# A nanobody against a J domain-containing protein

The target is a J domain-containing protein, and the sequence used here may be just one domain of it. The site lies near its N-terminus, where helical stretches and a short loop present aromatic and leucine side chains among charged ones. The binder is a 122-residue nanobody (VHH), numbered sequentially along the chain and not by an antibody scheme. Everything said here about structure and binding comes from computed models, with nothing measured.

Target sequence: MNDYFKDEISKYIFYLVELKGKLQLDFLGVNITHYSNKKVAERWYKEIVKLIHPDKCNHPKATEAMQALEKLYSGMK

Starting nanobody: QVQLVESGGGVVQAGGSLRLSCAASGSTSSILLWAWYRQAPGNVRRLVAAISAKTGTTNYEDSVRGRFTISRDNAENTVSLQMNSLKPEDTAIYYCNVPTRSGPGGYFSESWGQGTQVTVSS

Computed backbone of the complex, before any changes:
Amino acid sequence: MNDYFKDEISKYIFYLVELKGKLQLDFLGVNITHYSNKKVAERWYKEIVKLIHPDKCNHPKATEAMQALEKLYSGMK
Amino acid sequence: QVQLVESGGGVVQAGGSLRLSCAASGSTSSILLWAWYRQAPGNVRRLVAAISAKTGTTNYEDSVRGRFTISRDNAENTVSLQMNSLKPEDTAIYYCNVPTRSGPGGYFSESWGQGTQVTVSS
Repeated sequence: MNDYFKDEISKYIFYLVELKGKLQLDFLGVNITHYSNKKVAERWYKEIVKLIHPDKCNHPKATEAMQALEKLYSGMK
Repeated sequence: QVQLVESGGGVVQAGGSLRLSCAASGSTSSILLWAWYRQAPGNVRRLVAAISAKTGTTNYEDSVRGRFTISRDNAENTVSLQMNSLKPEDTAIYYCNVPTRSGPGGYFSESWGQGTQVTVSS
């Protein structure tokens, strides 16, 4: 794996698993447009899923991160 | 590339207060957020509080919300934890933590300090 790819996976998993609330949203790049524009929310979701989905990623916390991501995304639909 | 030194721990009576401090040195321009964790005997380290280096947005574990206050000083590269209304269950080793990148090809990694003991007697 290249440097960029490894950094992105561990980064998003840390944000999703270890952070909560506004701090978590700030680091994930979530803002008001994610709640008012379904295309913005879907694009954001799909980009993160590509990195952390357990079928594509061997990180030990990938499933926990995916669960947190699904919860956040459910509030944007 | 970031070295962390915690201070301010000690022994205090229940209901008392302590202020922990953590100073960072080295490659500090890459610090994204500051965190305090604690580890009670026989337990894993758990997040206590975090603060964004950029925005100052904070997050707290439910059991300390309203009693502990995290703050940072970007000019001095320090983070502090003001702990009020301390309880015996707050007894733990407290660790300062910053997530950092470990270098090209590496994982998103974390820097830890040595820890500072907080003991709250009843």

In the starting model, the nanobody's CDR1 puts L32 against target F27, and L33 against target L19 and F27. In CDR2, S52 also meets F27, T57 lies along K22 and L23 and hydrogen-bonds to D26, and N59 touches K20 and L23 while bonding to the K20 backbone. Framework Y37 hydrogen-bonds to target E18. In CDR3, P99 rests on target F14, and F108 on K11 and F14.

Each mutant is compared with the parent sequence, meaning the best design up to that point. Mutations are always in the nanobody.

## CDR1 and the middle of CDR3

The first mutant combines L33S in CDR1, T55I in CDR2 and F108K in CDR3, and is predicted to bind more weakly. It cannot be placed reliably on the target, so only the parent's contacts can guide us. Serine gives up the hydrophobic bulk that L33 sets against target L19 and F27, and lysine replaces a ring with a positive charge beside target K11. T55 only grazes target D26. The first and last changes look costly, but their effects cannot be separated.

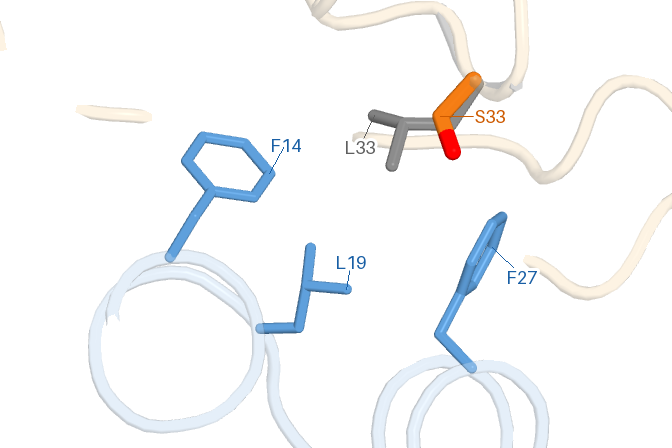
L33S overlaid on the parent's pose near target F14, L19 and F27, with the old side chain gray, the new one orange and target residues blue. Dashes in these pictures mark polar contacts in a single prediction; the text counts only contacts that most of the models share.

With L33F alone, predicted affinity falls. Again no dependable pose emerges. Phenylalanine is as hydrophobic as one could ask for next to target L19 and F27, so I infer that shape matters too, and that a rigid ring fits this spot less well than a branched leucine.

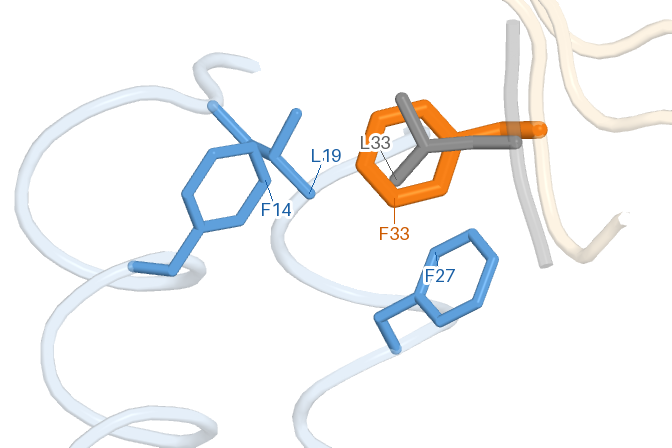
L33F with target F14, L19 and F27.

G106S, in CDR3, is predicted to diminish binding. The parent's glycine has no consistent partner on the target, and the mutant's placement is uncertain. The contacts offer no explanation.

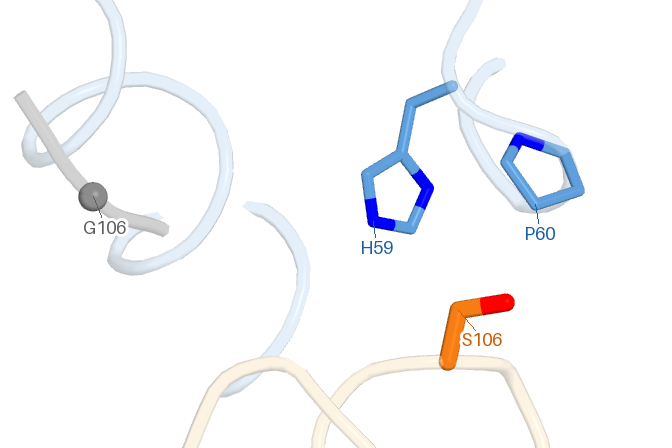
G106S overlaid on the parent's pose, with target H59 and P60.

The L33D mutant is predicted to bind more weakly, and it lacks a trustworthy pose. Aspartate is about the size of leucine, but a carboxylate is expensive to strip of water, and target L19 and F27 offer it no hydrogen bond or countercharge. That is the likely penalty.

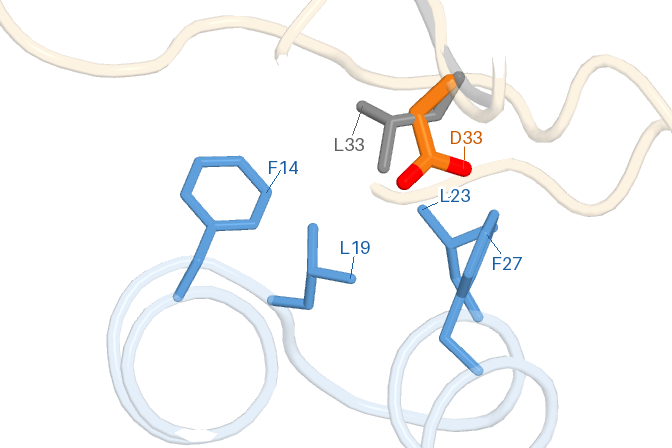
L33D overlaid on the parent's pose, with target F14, L19, L23 and F27.

Predicted affinity falls with P104N, in CDR3. The proline makes no lasting contact with the target, and the mutant does not settle into a clear position. Proline restricts the backbone and may help hold the loop's shape, though the contacts cannot show this.

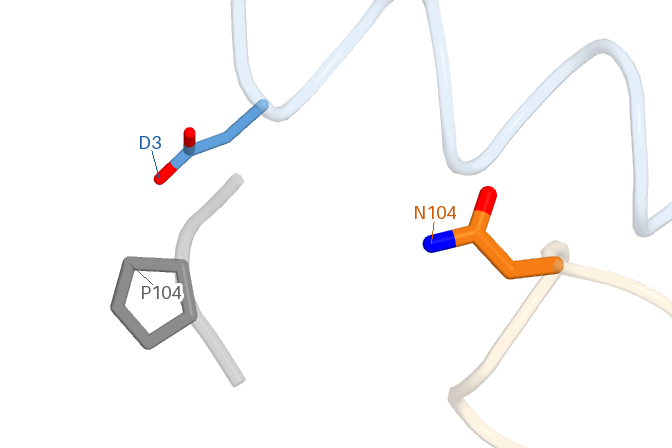
P104N overlaid on the parent's pose, with target D3.

Y107W leaves predicted affinity about the same. The tyrosine skims target D7 and S10, and the tryptophan just as lightly skims D7 and E8. The nanobody moves somewhat, bringing its N59 against target L19. A larger ring seems to gain little at this polar margin, and the parent keeps its tyrosine.

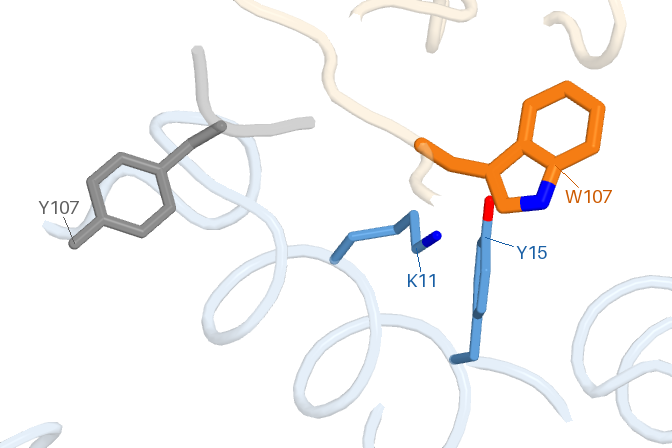
Y107W shown in the mutant's pose, with target K11 and Y15.

Together, L32V, A50F and Y107D are predicted to diminish binding. No convincing complex is modelled. Valine shortens the side chain that reaches target F27, phenylalanine adds bulk where CDR2's A50 just brushes target L23, and aspartate puts a negative charge near target D7. Any of these could be responsible, and the starting sequence remains the parent.

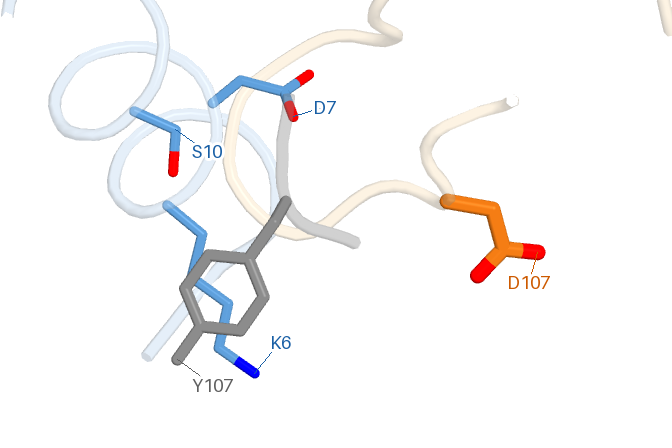
Y107D overlaid on the parent's pose, with target K6, D7 and S10.

## CDR2 and the two sides of CDR3

The N59Q mutant is predicted to bind far more tightly. Asparagine hydrogen-bonds to the backbone of target K20 and lies against K20 and L23. Glutamine keeps these contacts, adds a hydrogen bond to the E18 backbone, and also lies against L19. The extra methylene apparently lets the same amide reach more of the main chain where the target's helix turns into a loop.

The whole nanobody adjusts as well. Its F108 gains a backbone hydrogen bond with target D7 and its E110 meets target F14, while its L33 leaves target L19. N59Q joins the parent sequence.

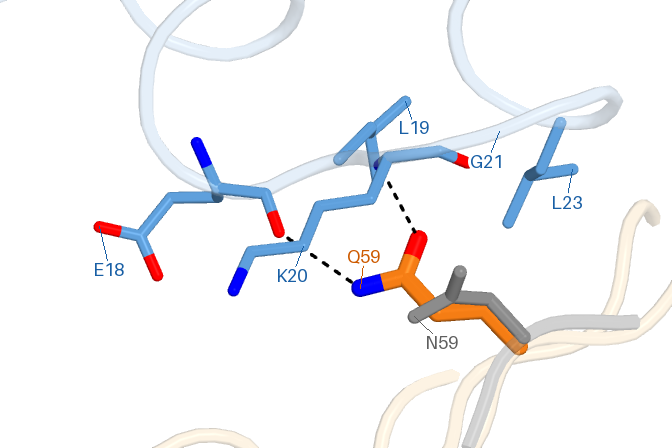
N59Q with target E18, L19, K20, G21 and L23.

On this new parent, Y107H is predicted to diminish binding. Tyrosine here has only glancing contact with target D3 and D7, and histidine has none that persists. As the nanobody repositions, its L33 picks up target L23 and its E110 loses F14. Since tryptophan was tolerated earlier, the position may prefer a large aromatic ring, but such faint contacts are thin evidence.

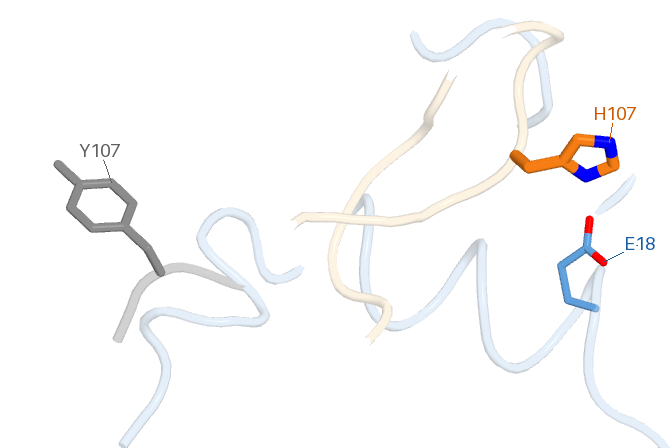
Y107H shown in the mutant's pose, with target E18.

Predicted affinity falls steeply when L32F, L33M and P99L are made together. In the parent, L32 touches target F27, L33 touches F14 and F27, and P99 touches F14, while the mutant has no credible placement. All the replacements are hydrophobic, so reshaping this much of the aromatic-facing surface at once may simply spoil the fit. No single mutation can be blamed.

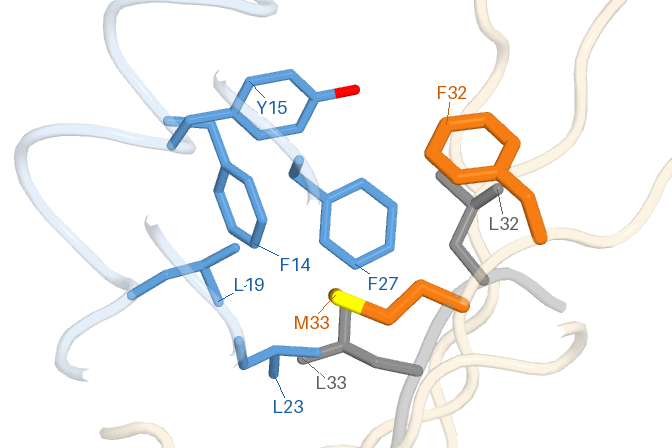
L33M and L32F with target F14, Y15, L19, L23 and F27.

The P99M mutant is predicted to bind more weakly. Proline touches only target F14, whereas methionine extends to Y15 and F27 as well. The nanobody sits differently, however. L33 gains target L23, but Y37 loses its hydrogen bond to E18, and F108 loses both its backbone bond with D7 and its contact with F14. The wider reach of one side chain may come at the expense of the rest of CDR3.

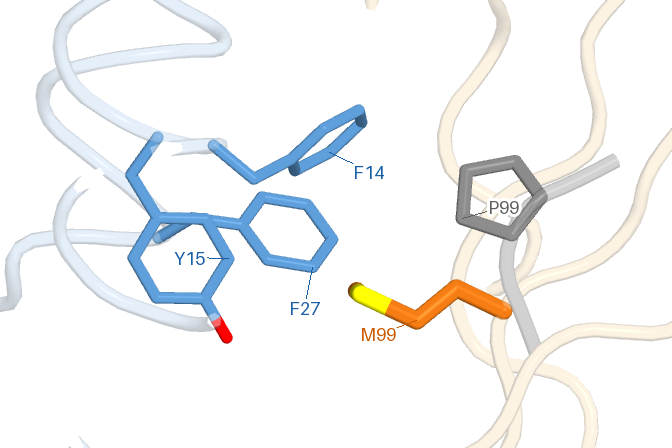
P99M with target F14, Y15 and F27.

A50Y is predicted to diminish binding sharply. Alanine makes only slight contact with target L23, and with tyrosine the model finds no reliable arrangement. The earlier mutant containing A50F also had a lower predicted affinity. Both results fit the idea that there is little room here, so a light contact need not mean a cavity waiting to be filled.

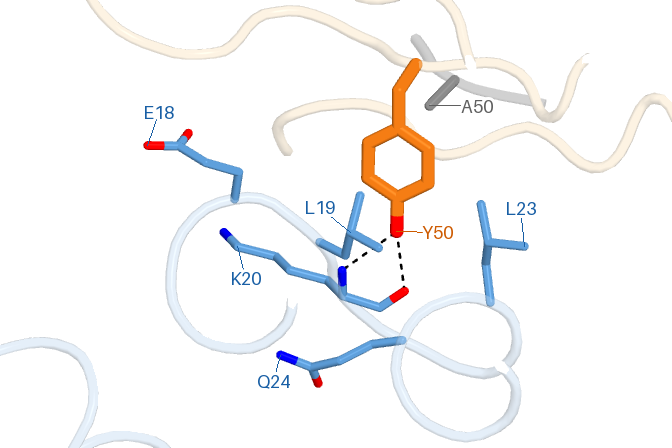
A50Y with target E18, L19, K20, L23 and Q24.

With P99R, predicted affinity rises. Arginine lies against target F14, as proline does. Elsewhere the nanobody's L33 gains target L23, while the Y37 bond to E18, the F108 backbone bond with D7 and the E110 contact with F14 disappear. Both hydrogen bonds also vanish with P99M, so their loss alone cannot account for that result.

A guanidinium group can interact well with an aromatic face, which may be the advantage here, although the contacts do not establish it. P99R is carried forward alongside N59Q.

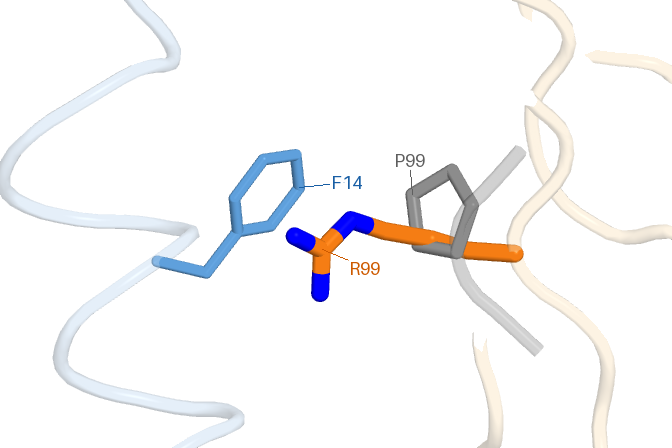
P99R with target F14.

The mutant carrying L32I, Q59N and R99P is predicted to bind far more weakly. It undoes both accepted mutations and changes the branching of the side chain next to target F27, and no well-defined pose results. Losing the glutamine's reach to the target's E18 backbone and the arginine at F14 could be enough, so this says little about isoleucine itself.

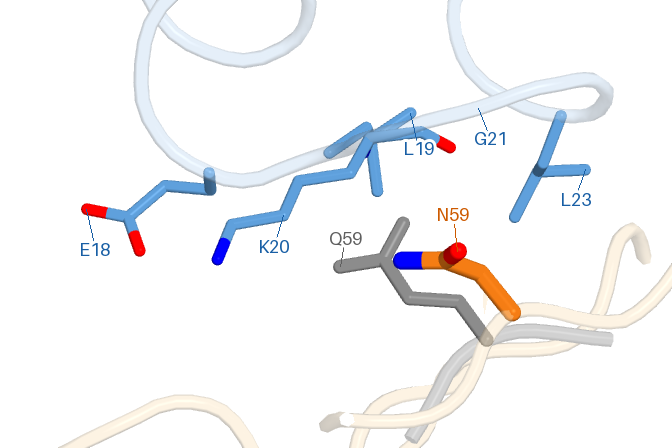
Q59N with target E18, L19, K20, G21 and L23.

## The CDR3 face and the target's loop

G106R, F108W and E110V, made together, are predicted to boost binding. Where glycine scarcely reaches target E8 and K11, R106 forms a salt bridge with E8 and a backbone hydrogen bond with K11. F108 in this parent touches K11 alone, while the broader ring of W108 covers S10, K11 and F14. Neither glutamate nor valine at 110 engages the target consistently.

Tryptophan suits a surface formed by a lysine's aliphatic stem and a phenyl ring, and arginine complements the nearby glutamate. This mutant cannot tell us how the credit divides, and all three mutations enter the parent sequence.

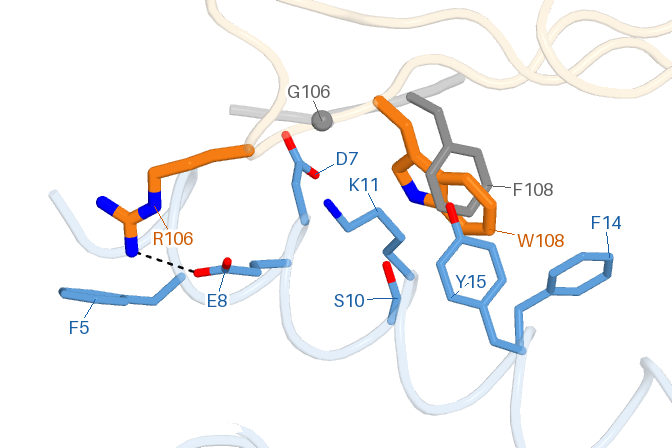
F108W and G106R with target F5, D7, E8, S10, K11, F14 and Y15.

Predicted affinity falls a long way with Q59N alone. Glutamine bonds to the backbone of target E18 and K20 and lies against L19 and K20. Asparagine keeps the K20 hydrogen bond but otherwise touches only L23. This mirrors N59Q in a different background, and supports the inference that the amide needs the longer side chain.

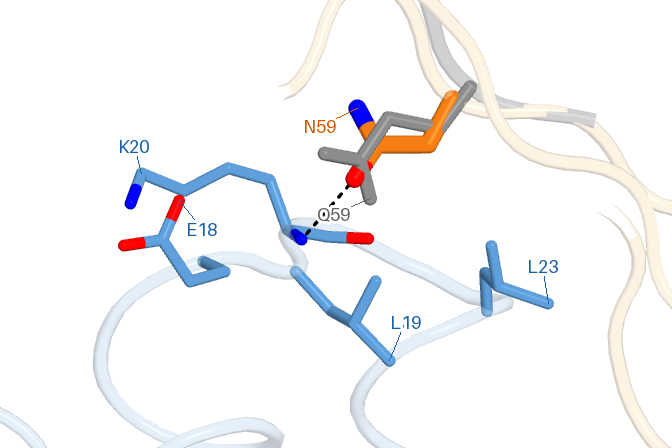
Q59N with target E18, L19, K20 and L23.

The R99K mutant is predicted to bind more weakly. Lysine still meets target F14 and still carries a positive charge, so neither feature is sufficient. With methionine also falling short, arginine's flat guanidinium is a plausible reason for the preference, though the contacts do not distinguish the two basic residues.

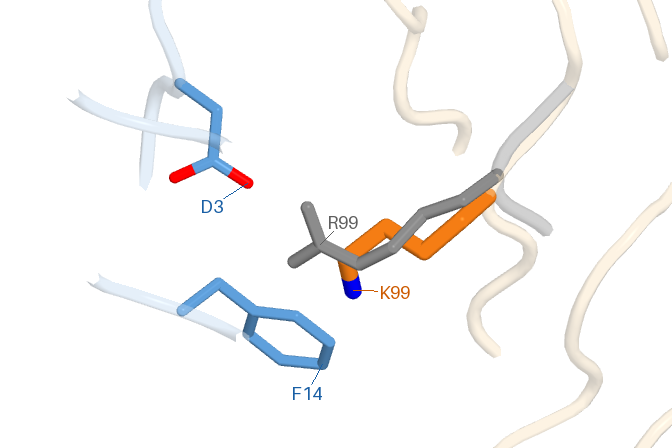
R99K with target D3 and F14.

R106G leaves predicted affinity essentially unchanged. The salt bridge with target E8 and the backbone bond with K11 both go, the nanobody moves, and its Y107 comes off target D7. Attractive as that salt bridge looks, it appears to contribute little net benefit, perhaps because exposed charges are already well solvated. The triple mutant's predicted gain therefore probably owes more to F108W, E110V or both, neither of which is tested alone. The parent retains R106.

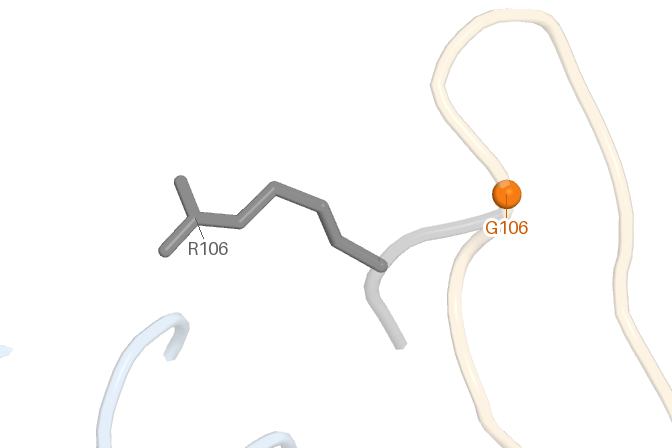
R106G shown in the mutant's pose, with no target residue near enough to be drawn.

## The complete interface

The best design carries N59Q, P99R, G106R, F108W and E110V. It is predicted to bind far more tightly than the starting nanobody, and its modelled interface is of moderate confidence.

Final nanobody: QVQLVESGGGVVQAGGSLRLSCAASGSTSSILLWAWYRQAPGNVRRLVAAISAKTGTTQYEDSVRGRFTISRDNAENTVSLQMNSLKPEDTAIYYCNVRTRSGPGRYWSVSWGQGTQVTVSS

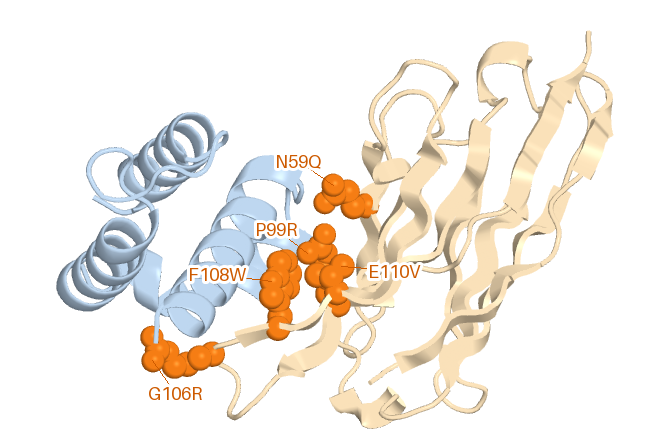
The final complex, with the target pale blue, the nanobody pale orange and side chains that differ from the start as orange spheres.

## What this target wants

The predictions most clearly favor glutamine at nanobody position 59, an amide long enough to bond to the backbone of target E18 and K20 while lying against L19 and K20. Nearby, the nanobody's T57 covers target K22 and L23.

The target's hydrophobic patch is met by leucines, with nanobody L32 on F27 and L33 on F14, L23 and F27. The evidence is firmer at 33, where single mutations are tested. Against target F14, the models prefer arginine at 99 to proline or lysine, and proline to methionine.

Along the target's N-terminal helix, the favored design lays W108 across S10, K11 and F14, although that gain cannot be separated from E110V. Its Y107 rests against target D7 and E8, a position where a large aromatic ring seems acceptable. G105 and R106 make backbone hydrogen bonds with target K11, but R106 and its salt bridge appear optional.

The predictions argue against shortening 59 to asparagine, putting a ring or an acid at 33, and adding aromatic bulk at 50. They also disfavor histidine at 107 and, in the starting background, asparagine at 104 or serine at 106, a reminder that loop residues can matter even when they make no lasting contact with the target.